# Reading an antibody interface on a Streptomyces winged-helix protein

The surface this antibody covers is mostly helical, mixing nonpolar and charged side chains beside a short loop. It belongs to the target, a Ribonuclease R winged-helix domain-containing protein from Streptomyces.

Target sequence: MRVVPDRVEGMGLQALTSEYRRIMEIVAGADGPVTAKDVALALGRETTPAKIEPVRGRLRKLSDRGWLVRTVSGRYRPR

The binder is an Fv, made of heavy-chain (HC) and light-chain (LC) variable domains.

Starting design: VH: QVELVQSGAEVKKPGESLKISCKGSGYDFTNYFLGWVRQAPGKGLEWMGIILTAISSTRYSPSFQGQVTISADKSISTAYLQWSSLKASDTAMYYCATSLSLLSGFEYWGQGTLVTVSS VL: DIALTQPASVSGSPGQSITISCTGTSSDIGLLNFISWYQQHPGKAPKLMIYDASKRPSGVSNRFSGSKSGNTASLTISGLQAEDEADYYCSSYDLSSGRGVFGGGTKLTVL

The predicted pose of the binder on its target:
């Protein structure tokens, strides 16, 4: 069972666990595309590379499954 | 105990600038969204905009985009709402409110700042 | 853009149950999962009464309940008391646009 389902038409944020919904809120509430470091800061995490990588992994999963768009510069925005 | 304390009431004339403040305490200011809400006398609540304080990123209601500026100073846990040129129609109560999650609504509210703009 | 419609006023007698509706103007049914409700007494800041359509914050009486059906969210106050007389607002946040909205508000009168 996937924690982050592939997004299909009509599927809302209630399909995500609270951790992933929090990330969606941060990305959506930002003025423009954000980096994994920006999201880590908003989550109250240390911003060392090792601490950013779990956040980056979650952002990539959301992007791969249709919840976010990953730009060519490696930033994330709502679809 | 989360607390939001806003700056005092203001009486201004049209065309004047104004910056009101909202100071947070009892929580990590940078982990929360902070929003501003307007209430004109005798009217309902209006969502103005939010700031994600950790990265100073803002979103505005279309009605307020370009009309006000929302900002924050993380070093003193304070958010601001600012006008460059007030209009009489800006007369209202202004609340700041904060939320860990925007989907869960605004849990904590400031006491309000009454702004009166009249000639 | 989202919009939320509430009746201008509702009334009830002490001890009765009343319901305040909040209807989306488009088929934004998903936004109703995240409706919040606020109570505002005259001269006071709003107080969060319900979030996520049906959840109560700590310290809010279980006389207040929220629900949704179709395109409408509802706030129900059971065992109506004089102090429940206030203005009530629904609100939602649309993550796709990054914006929130309040309904127009409902004045509750306790007769």
């Amino acid at each position: 069972m996937r924690v982050v389902p592939d997004r299909v038409e009509g599927m809302g944020l209630q399909a995500l666990t609270s951790e992933y919904r929090r990330i969606m809120e941060i990305v959506a509430g930002a003025d423009g595309p954000v980096t994994a470091k920006d999201v880590a800061l908003a989550l109250g995490r240390e911003t060392t590379p090792a601490k950013i990588e779990p956040v980056r992994g979650r952002l990539r999963k959301l992007s791969d499954r249709g919840w976010l768009v990953r730009t060519v510069s490696g930033r994330y925005r709502p679809r | 105990q989360v607390e939001l304390v806003q700056s005092g009431a203001e009486v201004k004339k049209p065309g004047e600038s104004l910056k009101i403040s909202c100071k947070g305490s009892g929580y990590d200011f940078t982990n929360y969204f902070l929003g501003w809400v307007r209430q004109a006398p005798g009217k309902g609540l209006e969502w103005m905009g939010i700031i994600l304080t950790a990265i100073s990123s803002t979103r505005y209601s279309p009605s307020f985009q370009g009309q006000v500026t929302i900002s924050a100073d993380k070093s003193i846990s304070t958010a601001y709402l600012q006008w460059s040129s007030l209009k009489a129609s800006d007369t209202a109560m202004y609340y700041c409110a904060t939320s860990l999650s925007l989907l869960s609504g605004f849990e904590y509210w400031g006491q309000g700042t009454l702004v009166t703009v009249s000639s | 853009d989202i919009a939320l419609t509430q009746p201008a006023s509702v009334s009830g007698s002490p001890g009765q149950s009343i319901t305040i509706s909040c209807t989306g103007t488009s088929s934004d049914i998903g936004l109703l999962n995240f409706i919040s409700w606020y109570q505002q007494h005259p001269g006071k800041a709003p107080k969060l009464m319900i979030y996520d359509a049906s959840k109560r914050p700590s310290g809010v009486s279980n006389r207040f309940s929220g629900s949704k059906s179709g395109n409408t969210a509802s706030l129900t106050i059971s065992g109506l008391q004089a102090e429940d007389e206030a203005d009530y607002y629904c609100s939602s946040y649309d993550l796709s646009s990054g914006r929130g909205v309040f309904g127009g508000g409902t004045k509750l009168t306790v007769l």

Binder residues carry HC or LC, and all others are the target's. Numbering is sequential along each chain. All structures and outcomes here come from computation, not experiment.

## The HC loops and the target's central surface

Compared with the starting design, does S to W at HC position 57 improve binding?

Result: No, predicted binding declines sharply. HC S57, in CDR-H2, rests against A30 and hydrogen-bonds to the backbone of D31. With tryptophan, the binder cannot be placed reliably, suggesting too little room beside this target loop.

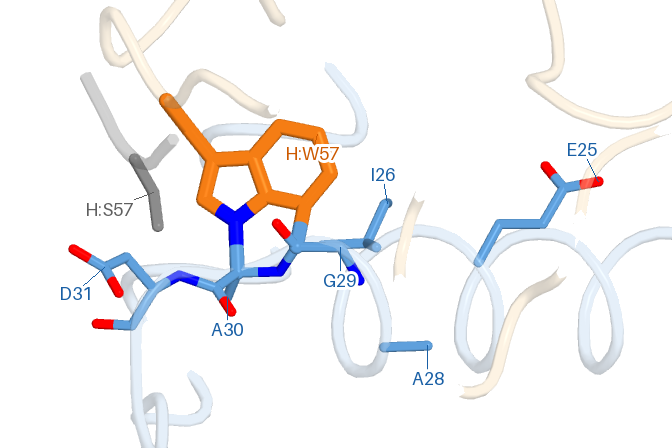
S to W at HC position 57 near A30 and D31, with the old side chain gray, the new one orange and target residues blue. Dashes in these pictures mark polar contacts in a single prediction; a bond that most other predictions lack is treated as absent in the text.

True or false: with A to L at HC position 54 and G to S at LC position 98, the design binds less well than the start?

Result: True, it is predicted to bind far less well. HC A54 sits against A42, while LC G98 only grazes A28. The mutant has no dependable modelled arrangement, and this design cannot separate the two effects.

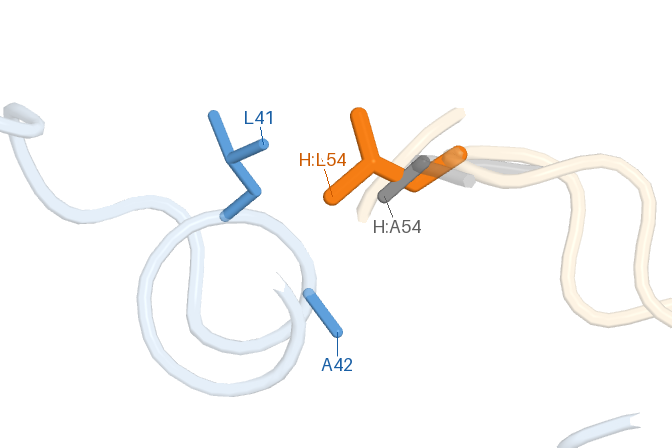
A to L at HC position 54, beside L41 and A42.

Is pairing I to Q at HC position 50 with L to S at HC position 103 favourable or unfavourable?

Result: Neither; the prediction is neutral. HC position 50 skims G29 either way. HC L103 lies against L13 and E25, whereas serine hydrogen-bonds to E25 through both side chain and backbone. These polar contacts may offset the lost packing.

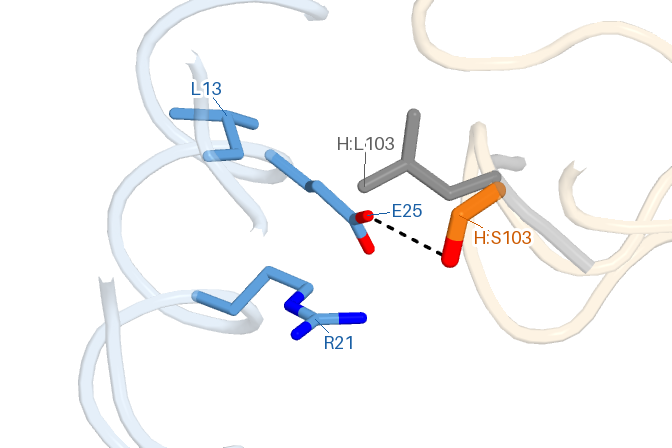
L to S at HC position 103, with L13, R21 and E25.

If a design with only A to W at HC position 54 were built, would it beat the start?

Result: Probably not; it is expected to fall far short. Alanine fits against A42, but tryptophan leaves the binder's placement uncertain. Together with the leucine design, this suggests that bulk is unwelcome here.

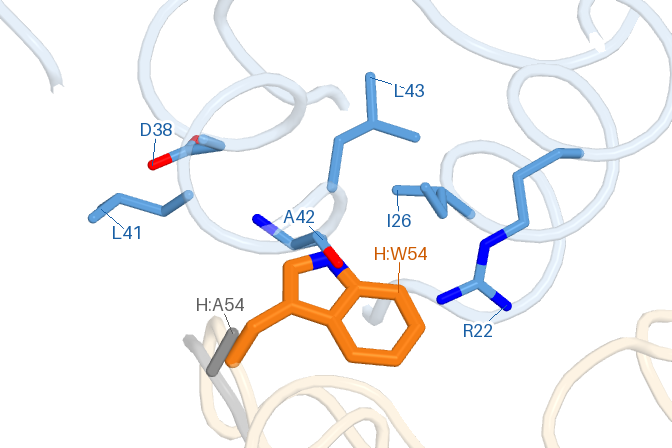
A to W at HC position 54, overlaid on the earlier pose near L41, A42 and L43.

Does N to I at HC position 31 make a weaker or stronger partner for the target?

Result: Stronger, by prediction, making this the best design so far. Both versions of this CDR-H1 residue hydrogen-bond to R22 through their backbone, so the local contact does not explain the gain. A new bond from the HC L102 backbone to E25 may contribute.

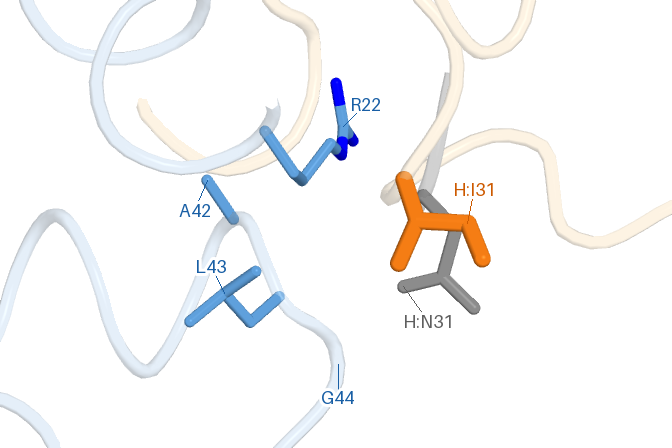
N to I at HC position 31, near R22 and A42.

## The LC loops around L13 and A28

Against the best design so far, do T to S at HC position 58 and F to Q at LC position 34 improve binding?

Result: No, predicted binding is on a par, and neither is kept. Glutamine gives up the ring's contacts with L13, Q14 and R21, while HC position 58 stays peripheral. HC R59 gains a hydrogen bond to the A30 backbone and contact with D31, possibly compensating.

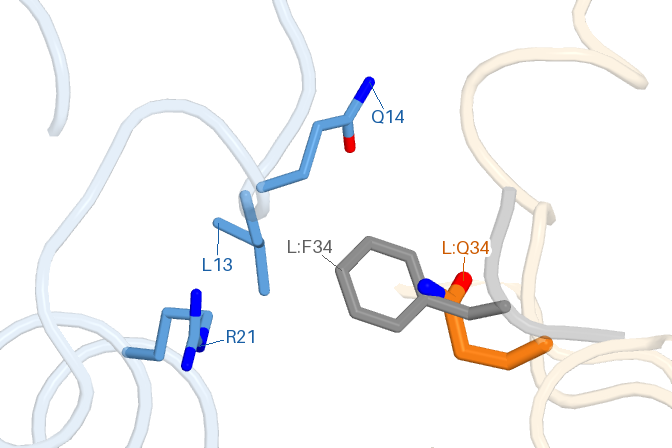
F to Q at LC position 34, with L13, Q14 and R21.

True or false: with G to D at LC position 30, the binder no longer matches the best design so far?

Result: False; it is predicted to bind far better, and the mutation is kept. Glycine makes no lasting contact. Aspartate, in CDR-L1, settles against G12 and L13 and hydrogen-bonds to the L13 backbone. Backbone NH groups at the start of a helix often lack partners, which probably suits a carboxylate.

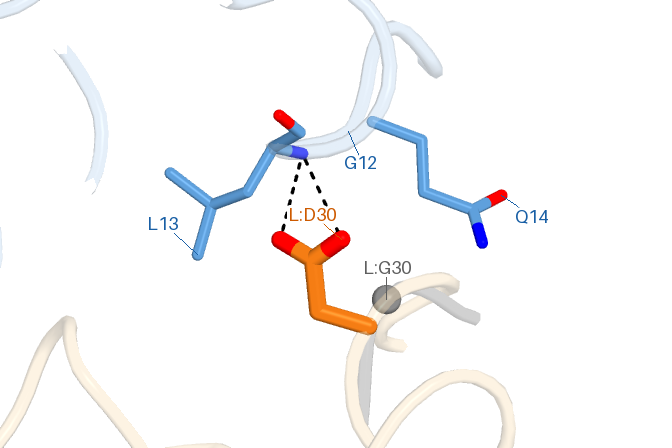
G to D at LC position 30, beside G12, L13 and Q14.

Is combining T to P at HC position 53 with Y to F at LC position 93 favourable or unfavourable?

Result: Favourable in the prediction, so both carry forward. The contacts do not explain why. HC position 53 has no steady partner either way, LC position 93 loses its faint touch on A28 and G29, and CDR-H2 loses some packing against L41 and A42. Proline might stiffen its loop, but neither mutation is tested alone.

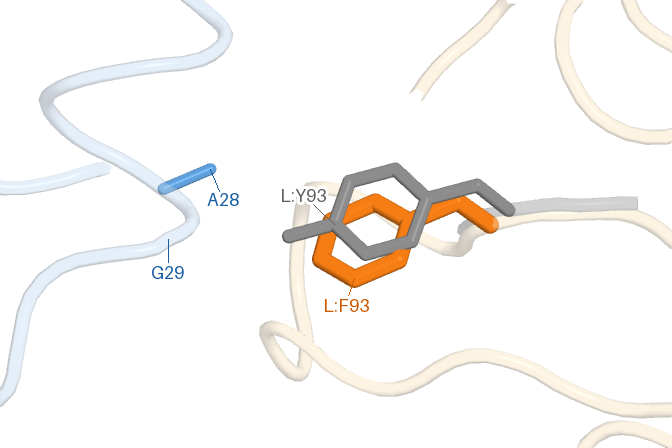
Y to F at LC position 93, near A28 and G29.

Would a design built with L to F at LC position 95 beat the best so far?

Result: Probably not; they are computed to be even, and leucine stays. Both side chains meet L13, M24 and A28, so either hydrophobic shape seems to serve. The ring adds E25, but HC R59 loses its bond to A30 and LC F34 its contact with R21.

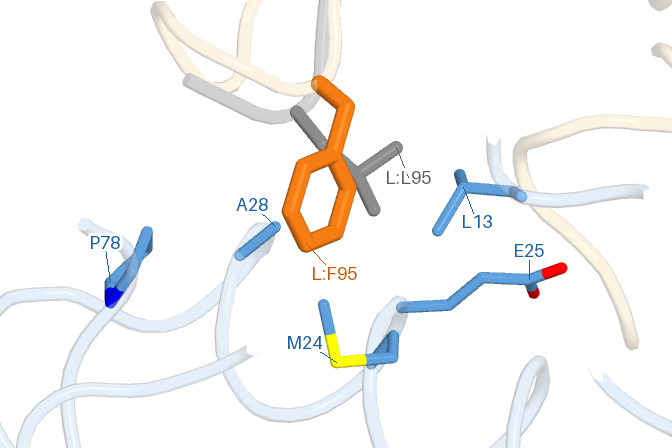
L to F at LC position 95, among L13, M24, E25 and A28.

## The HC loops from R21 to A42

With T to N at HC position 58 and L to S at HC position 102, is the binder a weaker or stronger partner?

Result: Weaker, the modelling suggests. HC position 58 still only brushes D31. In CDR-H3, the hydrogen bonds from HC positions 101 and 102 to E25 disappear, as does HC L100's packing against R22. A new salt bridge between LC D52 and R21 apparently cannot make up the difference.

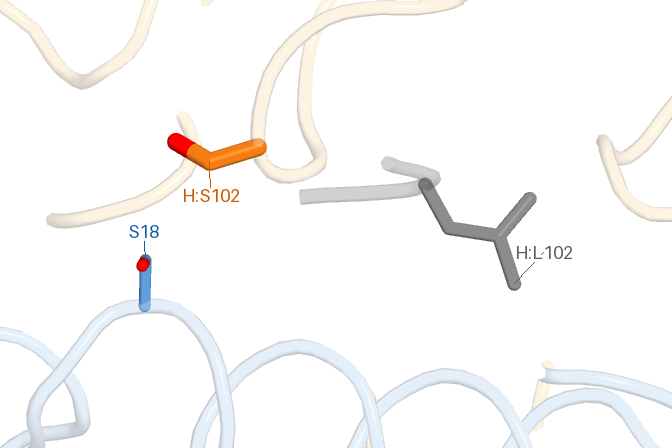
L to S at HC position 102 near S18, with the old binder overlaid on the new pose.

Compared with the best design so far, does S to A at HC position 57 improve binding?

Result: No, modelled binding is level, so serine remains. Alanine keeps the contact with A30 but cannot make the hydrogen bond to D31. Set beside the tryptophan design, this implies that small size matters more than that bond.

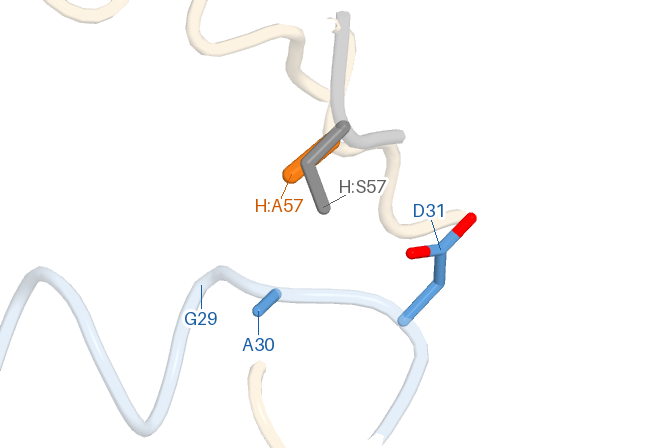
S to A at HC position 57, beside G29, A30 and D31.

True or false: I to A at HC position 55 leaves binding weaker than in the best design so far?

Result: True, predicted binding drops. Isoleucine reaches D38 and L41, whereas alanine meets only A42, and HC S57 loses its bond to the D31 backbone. A longer hydrophobic side chain probably covers this helix better.

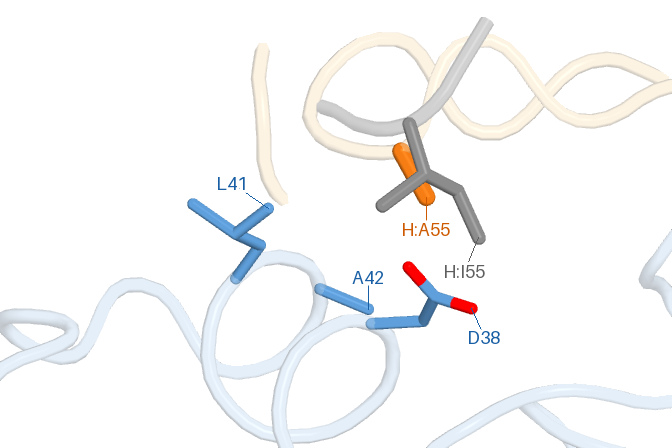
I to A at HC position 55, with D38, L41 and A42.

Is F to R at HC position 33 favourable or unfavourable for binding?

Result: Strongly unfavourable, by prediction. The ring lies lightly over R22, E25, I26 and G29. Arginine forms a salt bridge with E25 but brings its positive charge close to R22, which loses its bond to HC I31. Repulsion likely outweighs the new pairing, a reason to check the neighbours of any charge you hope to match.

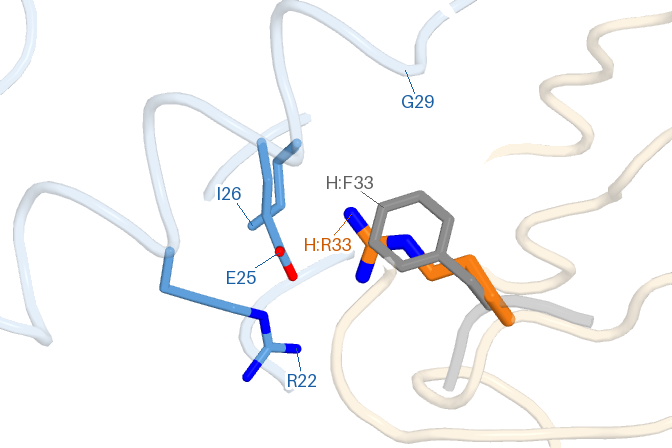
F to R at HC position 33, near R22, E25 and I26.

Would a design with A to P at HC position 54 and L to K at HC position 100 beat the best so far?

Result: Probably not; it is expected to fall short. Proline sits more closely against L41 and A42 than alanine does. Lysine keeps the backbone hydrogen bond to R22 but loses leucine's packing there. Positive charge near R22 may again be costly, though proline could share the blame.

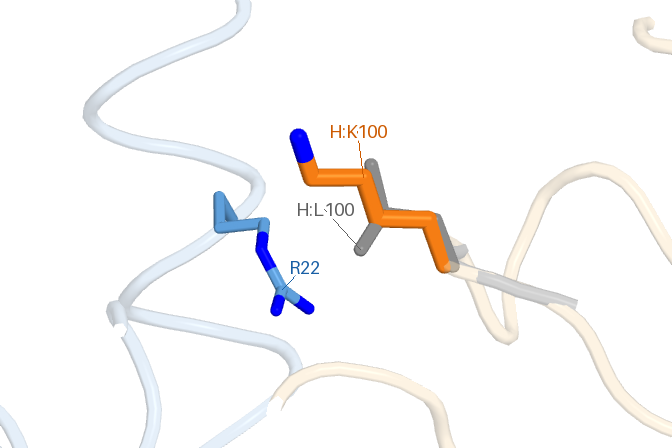
L to K at HC position 100, beside R22.

## Around E25 and the loop that follows

Do S to H at HC position 101 and G to R at LC position 98 make a weaker or stronger partner?

Result: Stronger, as computed, and both are kept. Histidine preserves serine's hydrogen bond to E25 and adds packing against R22 and E25. Where glycine hardly reaches A28, arginine hydrogen-bonds to the backbones of V27, A28 and A30 and leans on P78. Free carbonyls at a helix's end plausibly suit arginine, but either mutation could supply the gain.

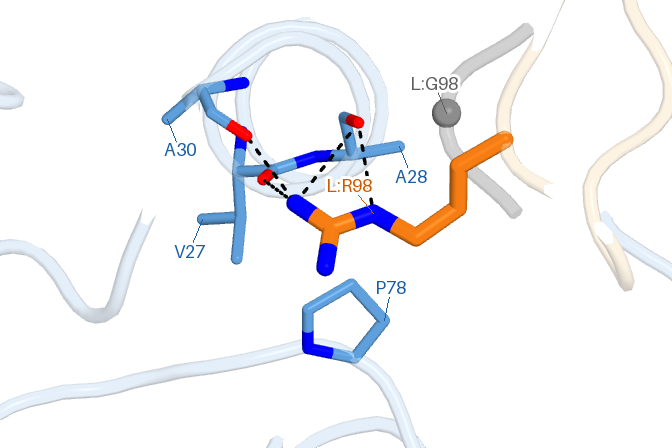
G to R at LC position 98, with V27, A28, A30 and P78.

Relative to that design, do S to Y at HC position 57 and L to R at LC position 95 improve binding?

Result: No, predicted binding falls steeply. Tyrosine contacts A30, D31 and V34 and hydrogen-bonds to D38, but serine's bonds to D31 are gone. Arginine touches L13, as leucine does. Bulk at the first site, charge beside a nonpolar residue at the second, or both may be responsible.

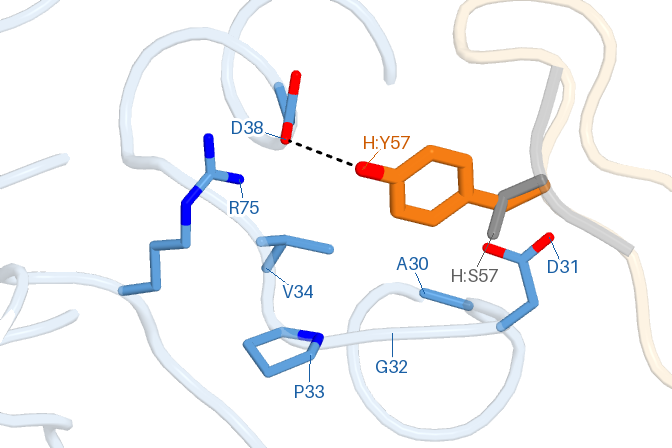
S to Y at HC position 57, near A30, D31, V34 and D38.

True or false: with L to R at HC position 102, the binder falls behind the best design so far?

Result: True, it is predicted to bind less well. Leucine rests on E25 and A28, while arginine only skims R21 and E25. HC L100 and HC H101 also lose their hold on R22, suggesting that the mutation unsettles CDR-H3.

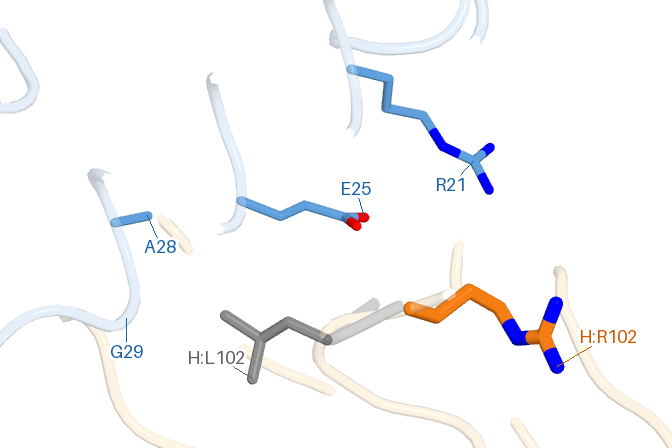
L to R at HC position 102, with R21, E25 and A28.

## The whole interface

The best design overall is predicted to bind far better than the start. Its new residues are HC I31, HC P53, HC H101, LC D30, LC F93 and LC R98.

Final design: VH: QVELVQSGAEVKKPGESLKISCKGSGYDFTIYFLGWVRQAPGKGLEWMGIILPAISSTRYSPSFQGQVTISADKSISTAYLQWSSLKASDTAMYYCATSLHLLSGFEYWGQGTLVTVSS VL: DIALTQPASVSGSPGQSITISCTGTSSDIDLLNFISWYQQHPGKAPKLMIYDASKRPSGVSNRFSGSKSGNTASLTISGLQAEDEADYYCSSFDLSSRRGVFGGGTKLTVL

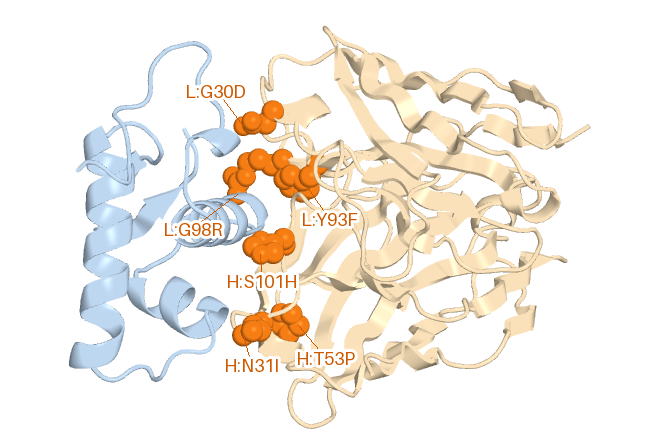
The final complex, with the target pale blue, the binder pale orange and side chains that differ from the start as orange spheres.

The predictions favour a binder that pairs with the target's exposed backbone. The clearest case is LC D30 at L13. LC R98 does similar work around A28, though its benefit is seen only together with HC H101. Over R22 and E25, they favour the uncharged ring of HC F33, leucines at HC positions 100 and 102, and hydrogen bonds from CDR-H3. They also prefer isoleucine to asparagine at HC position 31 and to alanine at HC position 55, with small residues at HC positions 54 and 57.

The changes to avoid, on these predictions, are bulk at those two small sites, positive charge near R22, and anything that loosens CDR-H3 from R22 and E25.